A phenylalanine sits in a loop of the target, an HMA domain-containing protein, at a site that also takes in a helical patch and a set of lysine-rich strands. The binder is an antibody Fv, with its heavy chain (HC) and light chain (LC) each numbered sequentially. All structures and outcomes described here come from computation, not from experiment.

Target: MEKAILQLETLSCPSCMQKIEGALKSVNGIDKDSIKVLFNSSKVKINFDSAVTSIEEIQKAIENVGYPVLKAKVKAA

Starting design: VH: EVQLQQSGAELVRPGSSVKISCKGSGYIFILYATNWVKQRPGQGLEWIGQIDPLNGEINYNGKFKGKATLTADKSSSTAYMQLSSLTSEDSAVYFCASNTDEISGYESFWGQGTSVTVSS VL: DIVLTQSPASLTVSLGQRATISCRASESVREFDDDKLHWYQQKPGQPPKLLIYRASNLASGIPARFSGSGSRTDFTLTINPVEADDVATYYCQQDLDDPLTFGGGTKLEIK

Predicted complex (target, then binder):
Amino acid sequence: MEKAILQLETLSCPSCMQKIEGALKSVNGIDKDSIKVLFNSSKVKINFDSAVTSIEEIQKAIENVGYPVLKAKVKAA
Amino acid sequence: EVQLQQSGAELVRPGSSVKISCKGSGYIFILYATNWVKQRPGQGLEWIGQIDPLNGEINYNGKFKGKATLTADKSSSTAYMQLSSLTSEDSAVYFCASNTDEISGYESFWGQGTSVTVSS
Amino acid sequence: DIVLTQSPASLTVSLGQRATISCRASESVREFDDDKLHWYQQKPGQPPKLLIYRASNLASGIPARFSGSGSRTDFTLTINPVEADDVATYYCQQDLDDPLTFGGGTKLEIK
């Protein structure tokens, strides 16, 4: 498992968190229980299996529901 | 102004349970996780866990899993922590805290603390 | 778990002198451009009070004689000049990873 950390553009409403969480739960290879959407810092943290998915697929899922990703980083979980 | 008001001191017997409340005011309760911190007499600070009242997500320090149970009531802007199967090791002051960890800044708000004394 | 080691455990200084408190993390607390390391002051019978956030940023309402420096694993809280009101215990705290952890504390006294 690896850990993804994504910096988003500033989130403006609480409903953004639920949309982002829902999009991430649909991505194969993520640990659904590890999903953290940090409203105040506009960050997403998530563990994933790099054999199944990638940081690029995670970023794409977030952007597809309308939330631009400014920076992304992967580290060992 | 932001305030976190905790319930009063508790004197309890071993093996019982206690529930501590933390009522927030002056901020939008559902936007901020409530953290709980333990401090034993003469010792440092230890994070117990947090609850996100928006989605009900709870993250425990593994050391406190099974000991602490976190809940929140959105309608009253109140977070709760229940400690179960109390022993003398649970005698401490317990704090609730909320942080505004934003891109442009950071603020930290703490309750006054709740003393729990477990004695036979 | 990220272990924060503070030094010294206690410190005695004269009024008007400089106090320097160290915090070392067992692994980097850096996330992007921010060090997720904060400093708190705690007086007896009171909750902790935020002094410095993200290593070097002065919290609202805190006097400029408090400052923070360092990055990644090595951090310093500086109090200059020390005043009578500064008698307290000081903690570093990280929020990079769960569990959130605190340093062991540094007790500041004035002689």

At the start, the HC lies against target Pro14, Met17 and the loop carrying Phe39 and Asn40. The LC faces the strands, where its acidic side chains pair with target lysines.

The first mutant changes HC aspartate 101 to proline and LC aspartate 33 to tryptophan. HC Asp101 shares a backbone hydrogen bond with target Ser41, and LC Asp33 forms a salt bridge with target Lys71. Predicted binding is weaker, and the starting design stays. No reliable pose emerges, but proline lacks a backbone NH and tryptophan lacks a charge, so either contact could suffer.

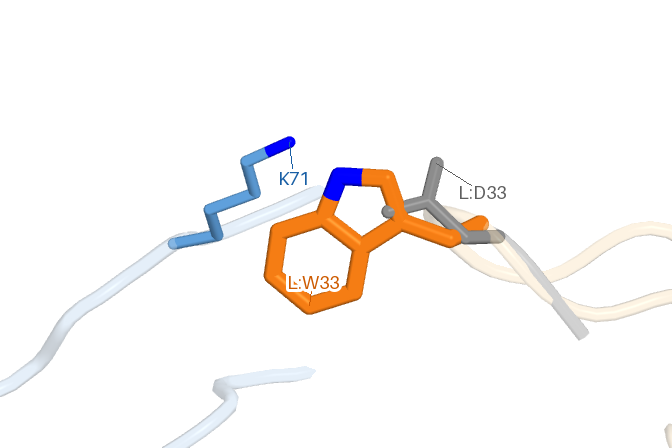
LC aspartate 33 to tryptophan beside target Lys71, with the old side chain gray, the new one orange and the target blue. Throughout, dashed lines are the polar contacts of just the one model drawn; some don't hold up in repeat predictions, and the text doesn't count them.

HC leucine 54 to histidine is next paired with LC phenylalanine 32 to aspartate. The leucine rests on target Met17, while the ring lies across target Ile5 to Gln7 and Lys71 to Lys73. This mutant ranks lower and is dropped. Its placement is uncertain, though both substitutions put polar groups where nonpolar packing is probably needed.

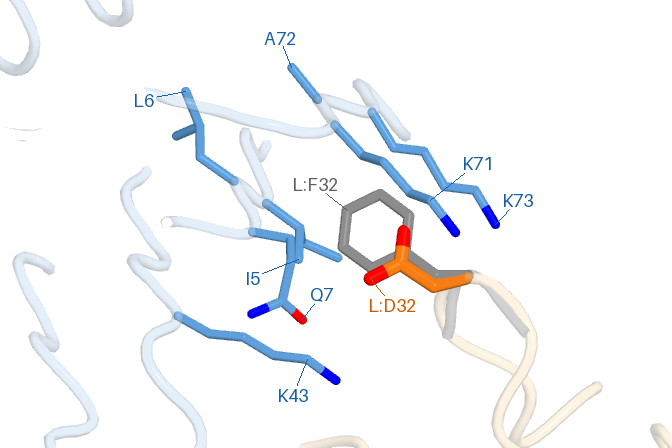
LC phenylalanine 32 to aspartate, overlaid on the earlier pose, near target Ile5, Gln7 and Lys71.

Another mutant changes LC lysine 36 to leucine and LC leucine 96 to aspartate. The lysine sits near the like charge of target Lys43, and the leucine only grazes target Lys45 and Lys75. The result is a predicted gain, making this the best design so far. LC Asp96 forms a salt bridge with target Lys75, while LC Leu36 makes scant contact with target Lys43. Adding an acid and removing a base both plausibly suit this positive surface.

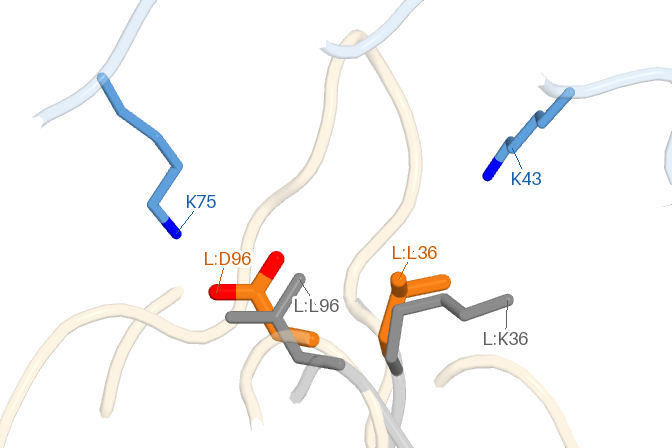
LC leucine 96 to aspartate and lysine 36 to leucine, with target Lys43 and Lys75.

On that background come HC isoleucine 30 to tyrosine and HC threonine 100 to tyrosine. The old residues just brush target Pro14 and Asn40, respectively. Predicted binding is about the same, and neither is kept. HC Tyr30 settles against the proline, but HC Tyr100 remains marginal, so the extra bulk appears to add little.

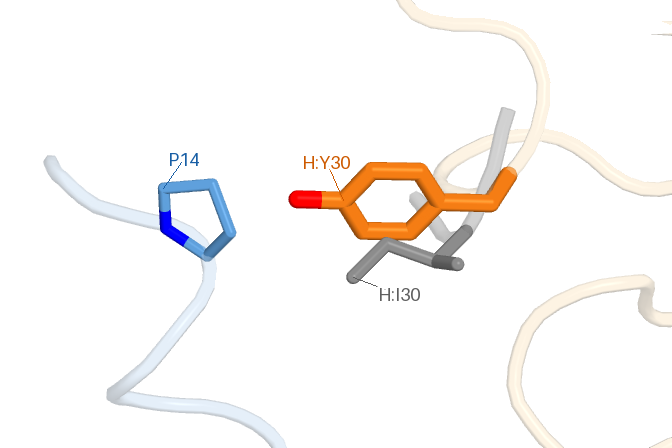
HC isoleucine 30 to tyrosine beside target Pro14.

HC asparagine 55 to aspartate is combined with HC aspartate 101 to histidine. The asparagine hydrogen-bonds to target Glu21, and the aspartate lies against target Ser41, bonded backbone to backbone. The ranking hardly moves, and the pair is set aside. HC Asp55 now faces the like charge of target Glu21, while HC His101 meets target Phe39. Elsewhere, HC Leu31 reaches target Met17 and LC Asp34 pairs with target Lys43. New contacts and new repulsion may cancel.

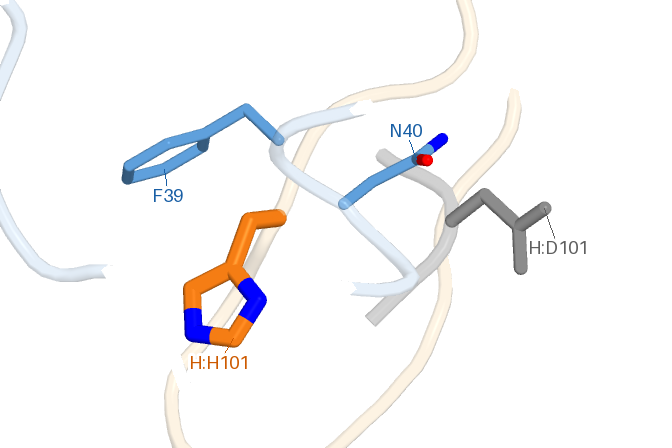
HC aspartate 101 to histidine near target Phe39 and Asn40, with the old binder overlaid on the new pose.

The next mutant changes HC glutamate 57 to valine and returns LC leucine 36 to lysine. The glutamate lies near the like charge of target Glu21, and the leucine skims target Lys43. The pair is computed to be neutral and is not retained. HC Val57 contacts target Asp33, while LC Lys36 approaches target Lys43 and Lys45. One repulsion may have been traded for another, or neither may matter much.

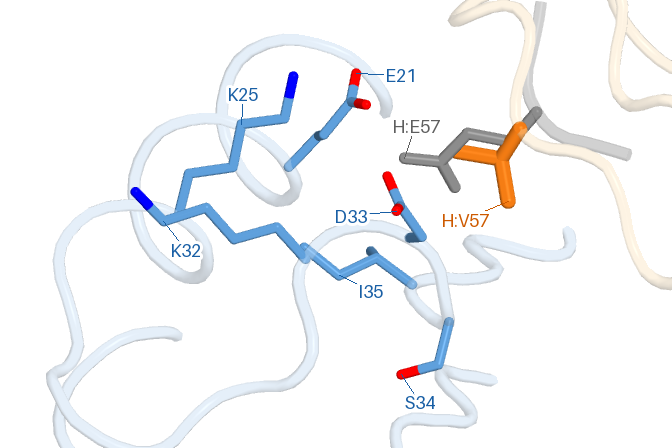
HC glutamate 57 to valine among target Glu21, Lys32 and Asp33.

HC leucine 31 to isoleucine accompanies LC glutamate 31 to lysine. The leucine touches target Pro14 and Phe39; the glutamate rests on target Ile5 and forms salt bridges with target Lys43 and Lys45. A large predicted loss follows, and the mutant is discarded. No dependable structure is obtained. Charge reversal beside the lysines is the likelier cause, although isoleucine's different branching may contribute.

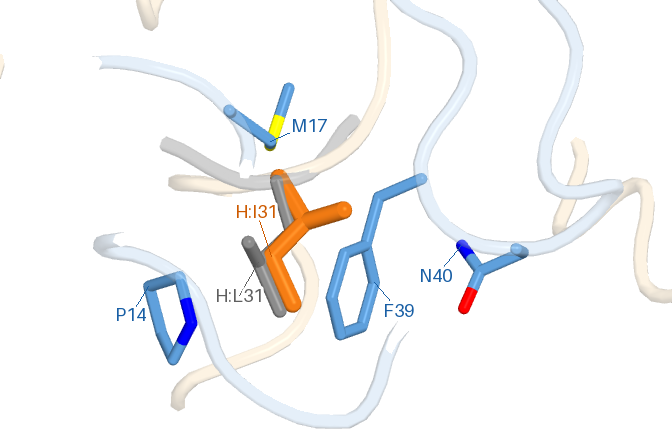
HC leucine 31 to isoleucine, overlaid on the earlier pose, near target Pro14, Met17 and Phe39.

HC asparagine 59 to leucine and HC threonine 100 to isoleucine replace residues in light contact with target Lys36 and Asn40, respectively. Predicted binding is essentially unchanged, so the best design so far stands. The new side chains touch just as lightly, suggesting that hydrophobicity offers little without a surface to bury.

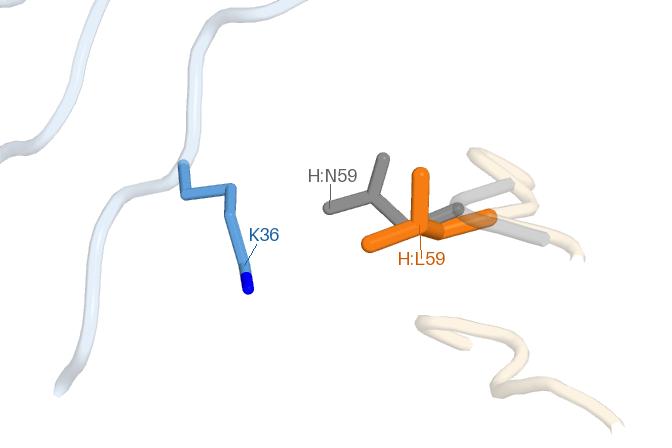
HC asparagine 59 to leucine beside target Lys36.

HC asparagine 55 to aspartate appears again, now with HC isoleucine 103 to proline. The asparagine bonds to target Glu21, and the isoleucine lies against target Gln7 and Ser41. This mutant ranks about level and is left behind. HC Asp55 again brings like charges together, and HC Pro103 only grazes target Thr10 and Asn40. These poorer contacts do not explain the level result.

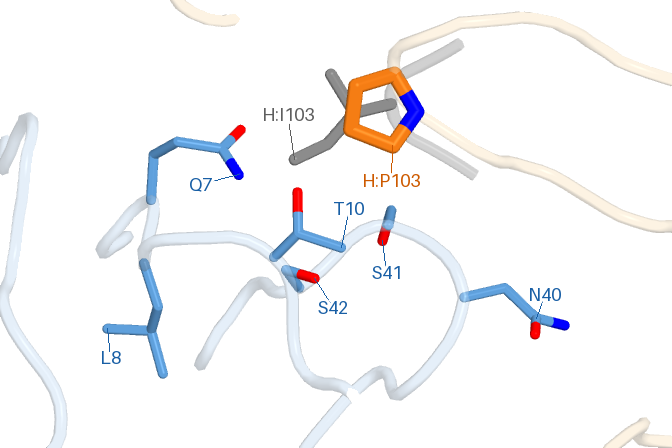
HC isoleucine 103 to proline near target Gln7, Thr10, Asn40 and Ser41.

HC tyrosine 32 to tryptophan is joined by HC aspartate 101 to proline. The tyrosine leans on target Asn40, and the aspartate holds its backbone bond to target Ser41. Neither gain nor loss is predicted, and nothing is carried forward. HC Trp32 scarcely reaches the asparagine, but HC Pro101 meets target Phe39 and LC Asp34 pairs with target Lys43. Since proline is tolerated here, LC Trp33 becomes the likelier cause of the first mutant's loss.

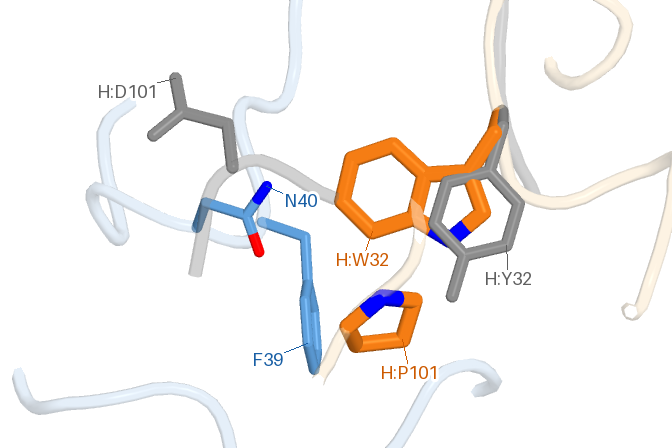
HC aspartate 101 to proline and tyrosine 32 to tryptophan near target Phe39 and Asn40, with the old binder overlaid on the new pose.

A related mutant combines HC tyrosine 32 to tryptophan with HC aspartate 101 to serine, at the same contacts with target Asn40 and Ser41. It too ranks about the same and is not adopted. The pose shifts, and neither new residue holds a steady contact. HC Leu31 leaves target Phe39, and LC Asp96 and Asp97 lose their salt bridges to target Lys75 and Lys3. Why this costs so little is unclear.

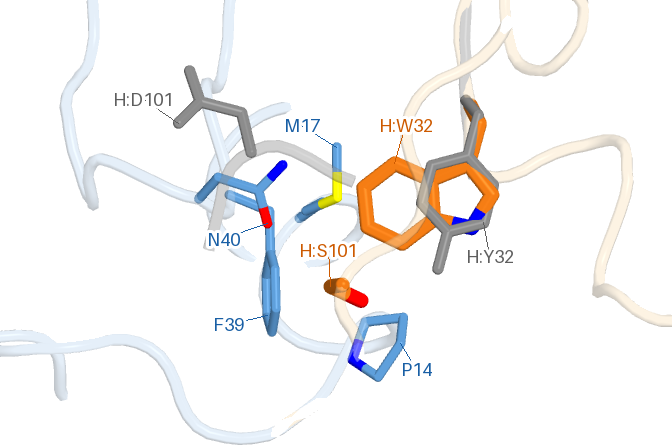
HC aspartate 101 to serine and tyrosine 32 to tryptophan near target Pro14, Phe39 and Asn40, with the old binder overlaid on the new pose.

Next come HC leucine 31 to phenylalanine and HC aspartate 101 to arginine. The leucine spans target Pro14 and Phe39, and the aspartate bonds to target Ser41. Predicted binding stays much as it was, and the pair is passed over. HC Phe31 keeps only the proline contact, and HC Arg101 finds no stable partner, which suggests that the bond to target Ser41 is dispensable.

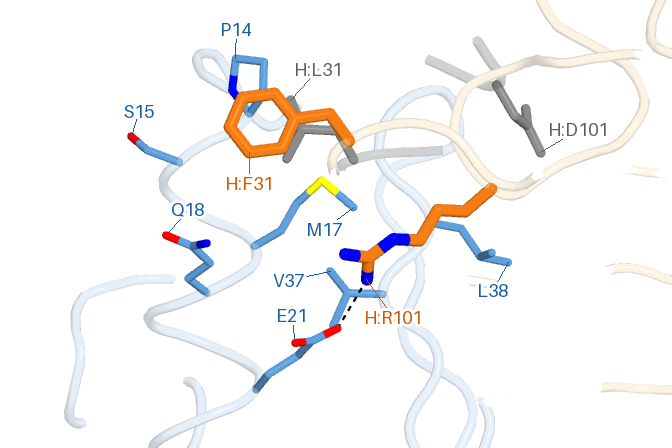
HC aspartate 101 to arginine and leucine 31 to phenylalanine near target Pro14, Met17 and Leu38, with the old binder overlaid on the new pose.

HC leucine 54 to phenylalanine is tested with LC phenylalanine 32 to tyrosine. The leucine contacts target Met17, and the LC ring covers target Ile5, Gln7 and Lys71 to Lys73. The combination is computed to be strongly unfavorable and is rejected. The complex cannot be modelled with confidence, but both residues grow, and either site may lack the room.

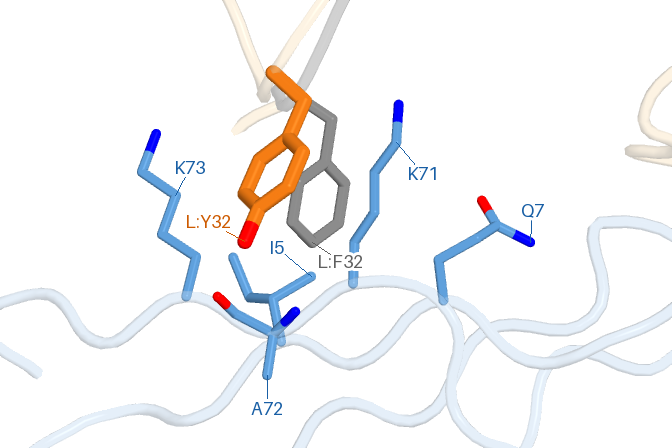
LC phenylalanine 32 to tyrosine, overlaid on the earlier pose, near target Ile5, Gln7 and Lys71 to Lys73.

Another mutant changes HC aspartate 52 to phenylalanine and HC aspartate 101 to histidine. HC Asp52 has no lasting target contact, while HC Asp101 bonds to target Ser41. Predicted binding is far stronger, and this becomes the best design so far. HC Phe52 lies against target Lys36 and Leu38, HC His101 rests on target Asn40 and hydrogen-bonds to its backbone, and HC Tyr32 gains contact with target Phe39. The new phenyl ring probably buries the leucine and the lysine's hydrocarbon stem. Histidine brought no gain alongside HC Asp55, which points to HC Phe52 or to cooperation, though neither substitution is tested alone.

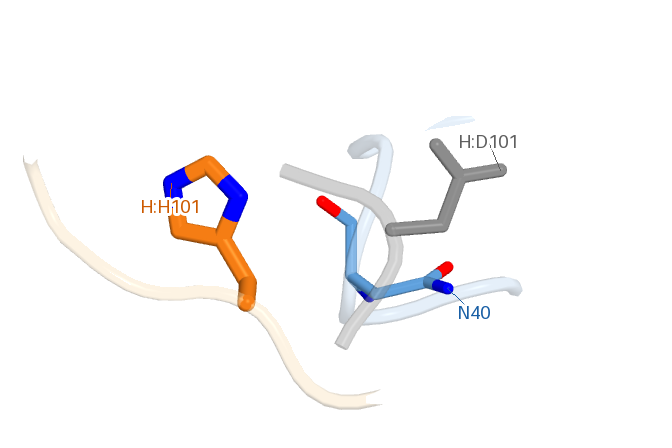
HC aspartate 101 to histidine beside target Asn40, with the old binder overlaid on the new pose.

From this design, LC glutamate 31 to tyrosine is paired with LC phenylalanine 32 to tyrosine. The glutamate bridges target Lys43 and Lys45, and the phenylalanine covers the strands around target Ile5 and Ala72. The mutant ranks far lower and is abandoned. It yields no trustworthy pose, so the missing negative charge and the hydroxyl added at LC position 32 both remain possible causes.

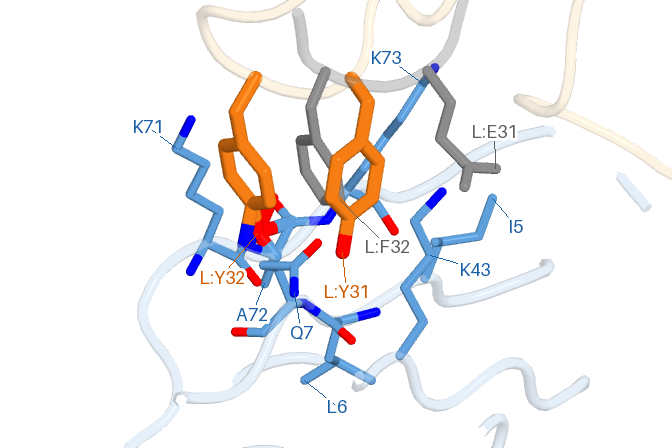
LC phenylalanine 32 to tyrosine and glutamate 31 to tyrosine near target Ile5, Lys43 and Lys71 to Lys73.

HC glutamate 57 to histidine comes with LC phenylalanine 32 to proline. The glutamate sits near acidic target Glu21 and Asp33, and the ring occupies its broad patch on the strands. The predicted loss is large, and neither substitution is kept. HC His57 hydrogen-bonds to the backbone of target Asp33, but LC Pro32 reaches only target Lys73. LC Glu31 and Asp33 gain contacts, while LC Asp96 loses a backbone hydrogen bond with target Lys45. The lost aromatic packing probably outweighs the additions.

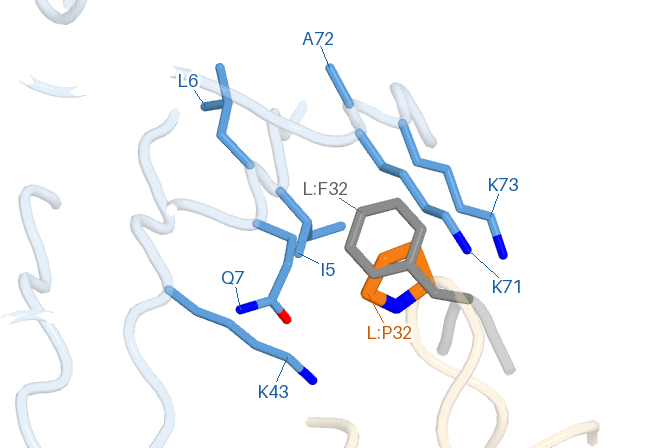
LC phenylalanine 32 to proline near target Ile5 to Gln7 and Lys71 to Lys73.

HC glutamate 57 to aspartate is combined with HC isoleucine 58 to glycine. The glutamate neighbors target Glu21 and Asp33, and the isoleucine makes no consistent target contact. This mutant ranks higher, and both substitutions are kept. HC Asp57 remains near target Glu21 but is no longer close to target Asp33, and HC Gly58 has no steady partner. The shorter acid may ease repulsion, or glycine may let the loop relax.

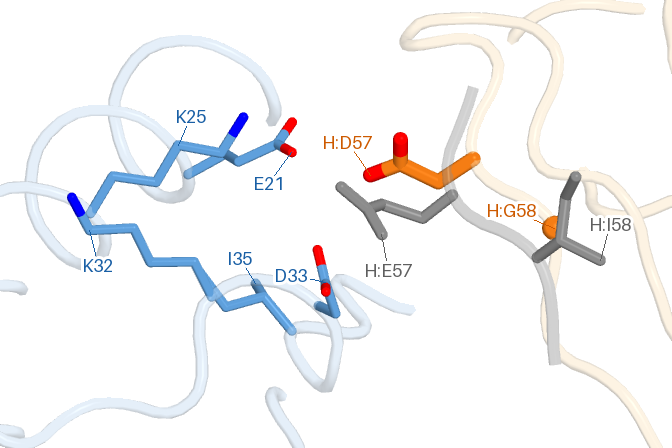
HC glutamate 57 to aspartate and isoleucine 58 to glycine near target Glu21, Lys25 and Asp33.

This mutant is the best overall, carrying HC Phe52, Asp57, Gly58 and His101 with LC Leu36 and Asp96. Its interface is modelled with confidence, and its predicted binding is far stronger than that of the starting design.

Final design: VH: EVQLQQSGAELVRPGSSVKISCKGSGYIFILYATNWVKQRPGQGLEWIGQIFPLNGDGNYNGKFKGKATLTADKSSSTAYMQLSSLTSEDSAVYFCASNTHEISGYESFWGQGTSVTVSS VL: DIVLTQSPASLTVSLGQRATISCRASESVREFDDDLLHWYQQKPGQPPKLLIYRASNLASGIPARFSGSGSRTDFTLTINPVEADDVATYYCQQDDDDPLTFGGGTKLEIK

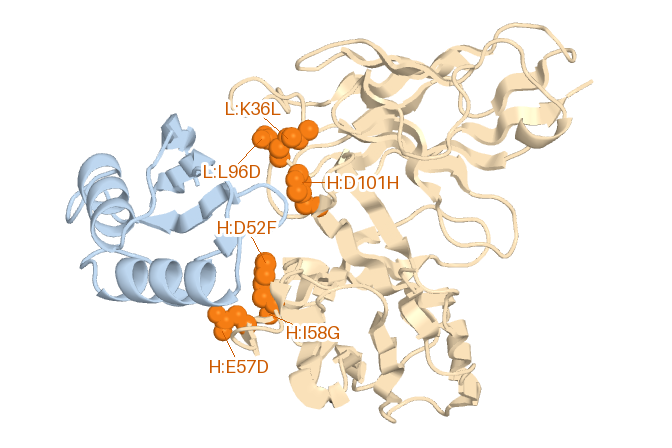
The final complex, with the target pale blue, the binder pale orange and the side chains that differ from the start as orange spheres.

Against this target, the predictions favor acids facing the lysine-rich strands: LC Glu31 for target Lys43 and Lys45, LC Asp33 for target Lys71, and LC Asp96, Asp97 and Asp98 for target Lys75, Lys3 and Lys36. They also favor phenylalanine at LC position 32, since every mutant replacing it ranks lower, although each carries a second substitution.

On the HC, the favored arrangement places an aromatic ring at position 52 against target Lys36 and Leu38, together with histidine at position 101 on target Asn40. HC Leu31, Tyr32 and Leu54 supply nonpolar surface for target Pro14, Met17 and Phe39, and the compact HC Asp57 and Gly58 pair is preferred near the target's acidic residues. Larger or more hydrophobic residues at HC positions 30, 59 and 100 bring no predicted benefit. The changes to avoid, judging from paired substitutions, are removing the acids at LC positions 31 and 33, putting a ring in place of HC Leu54, and replacing LC Phe32, even with tyrosine.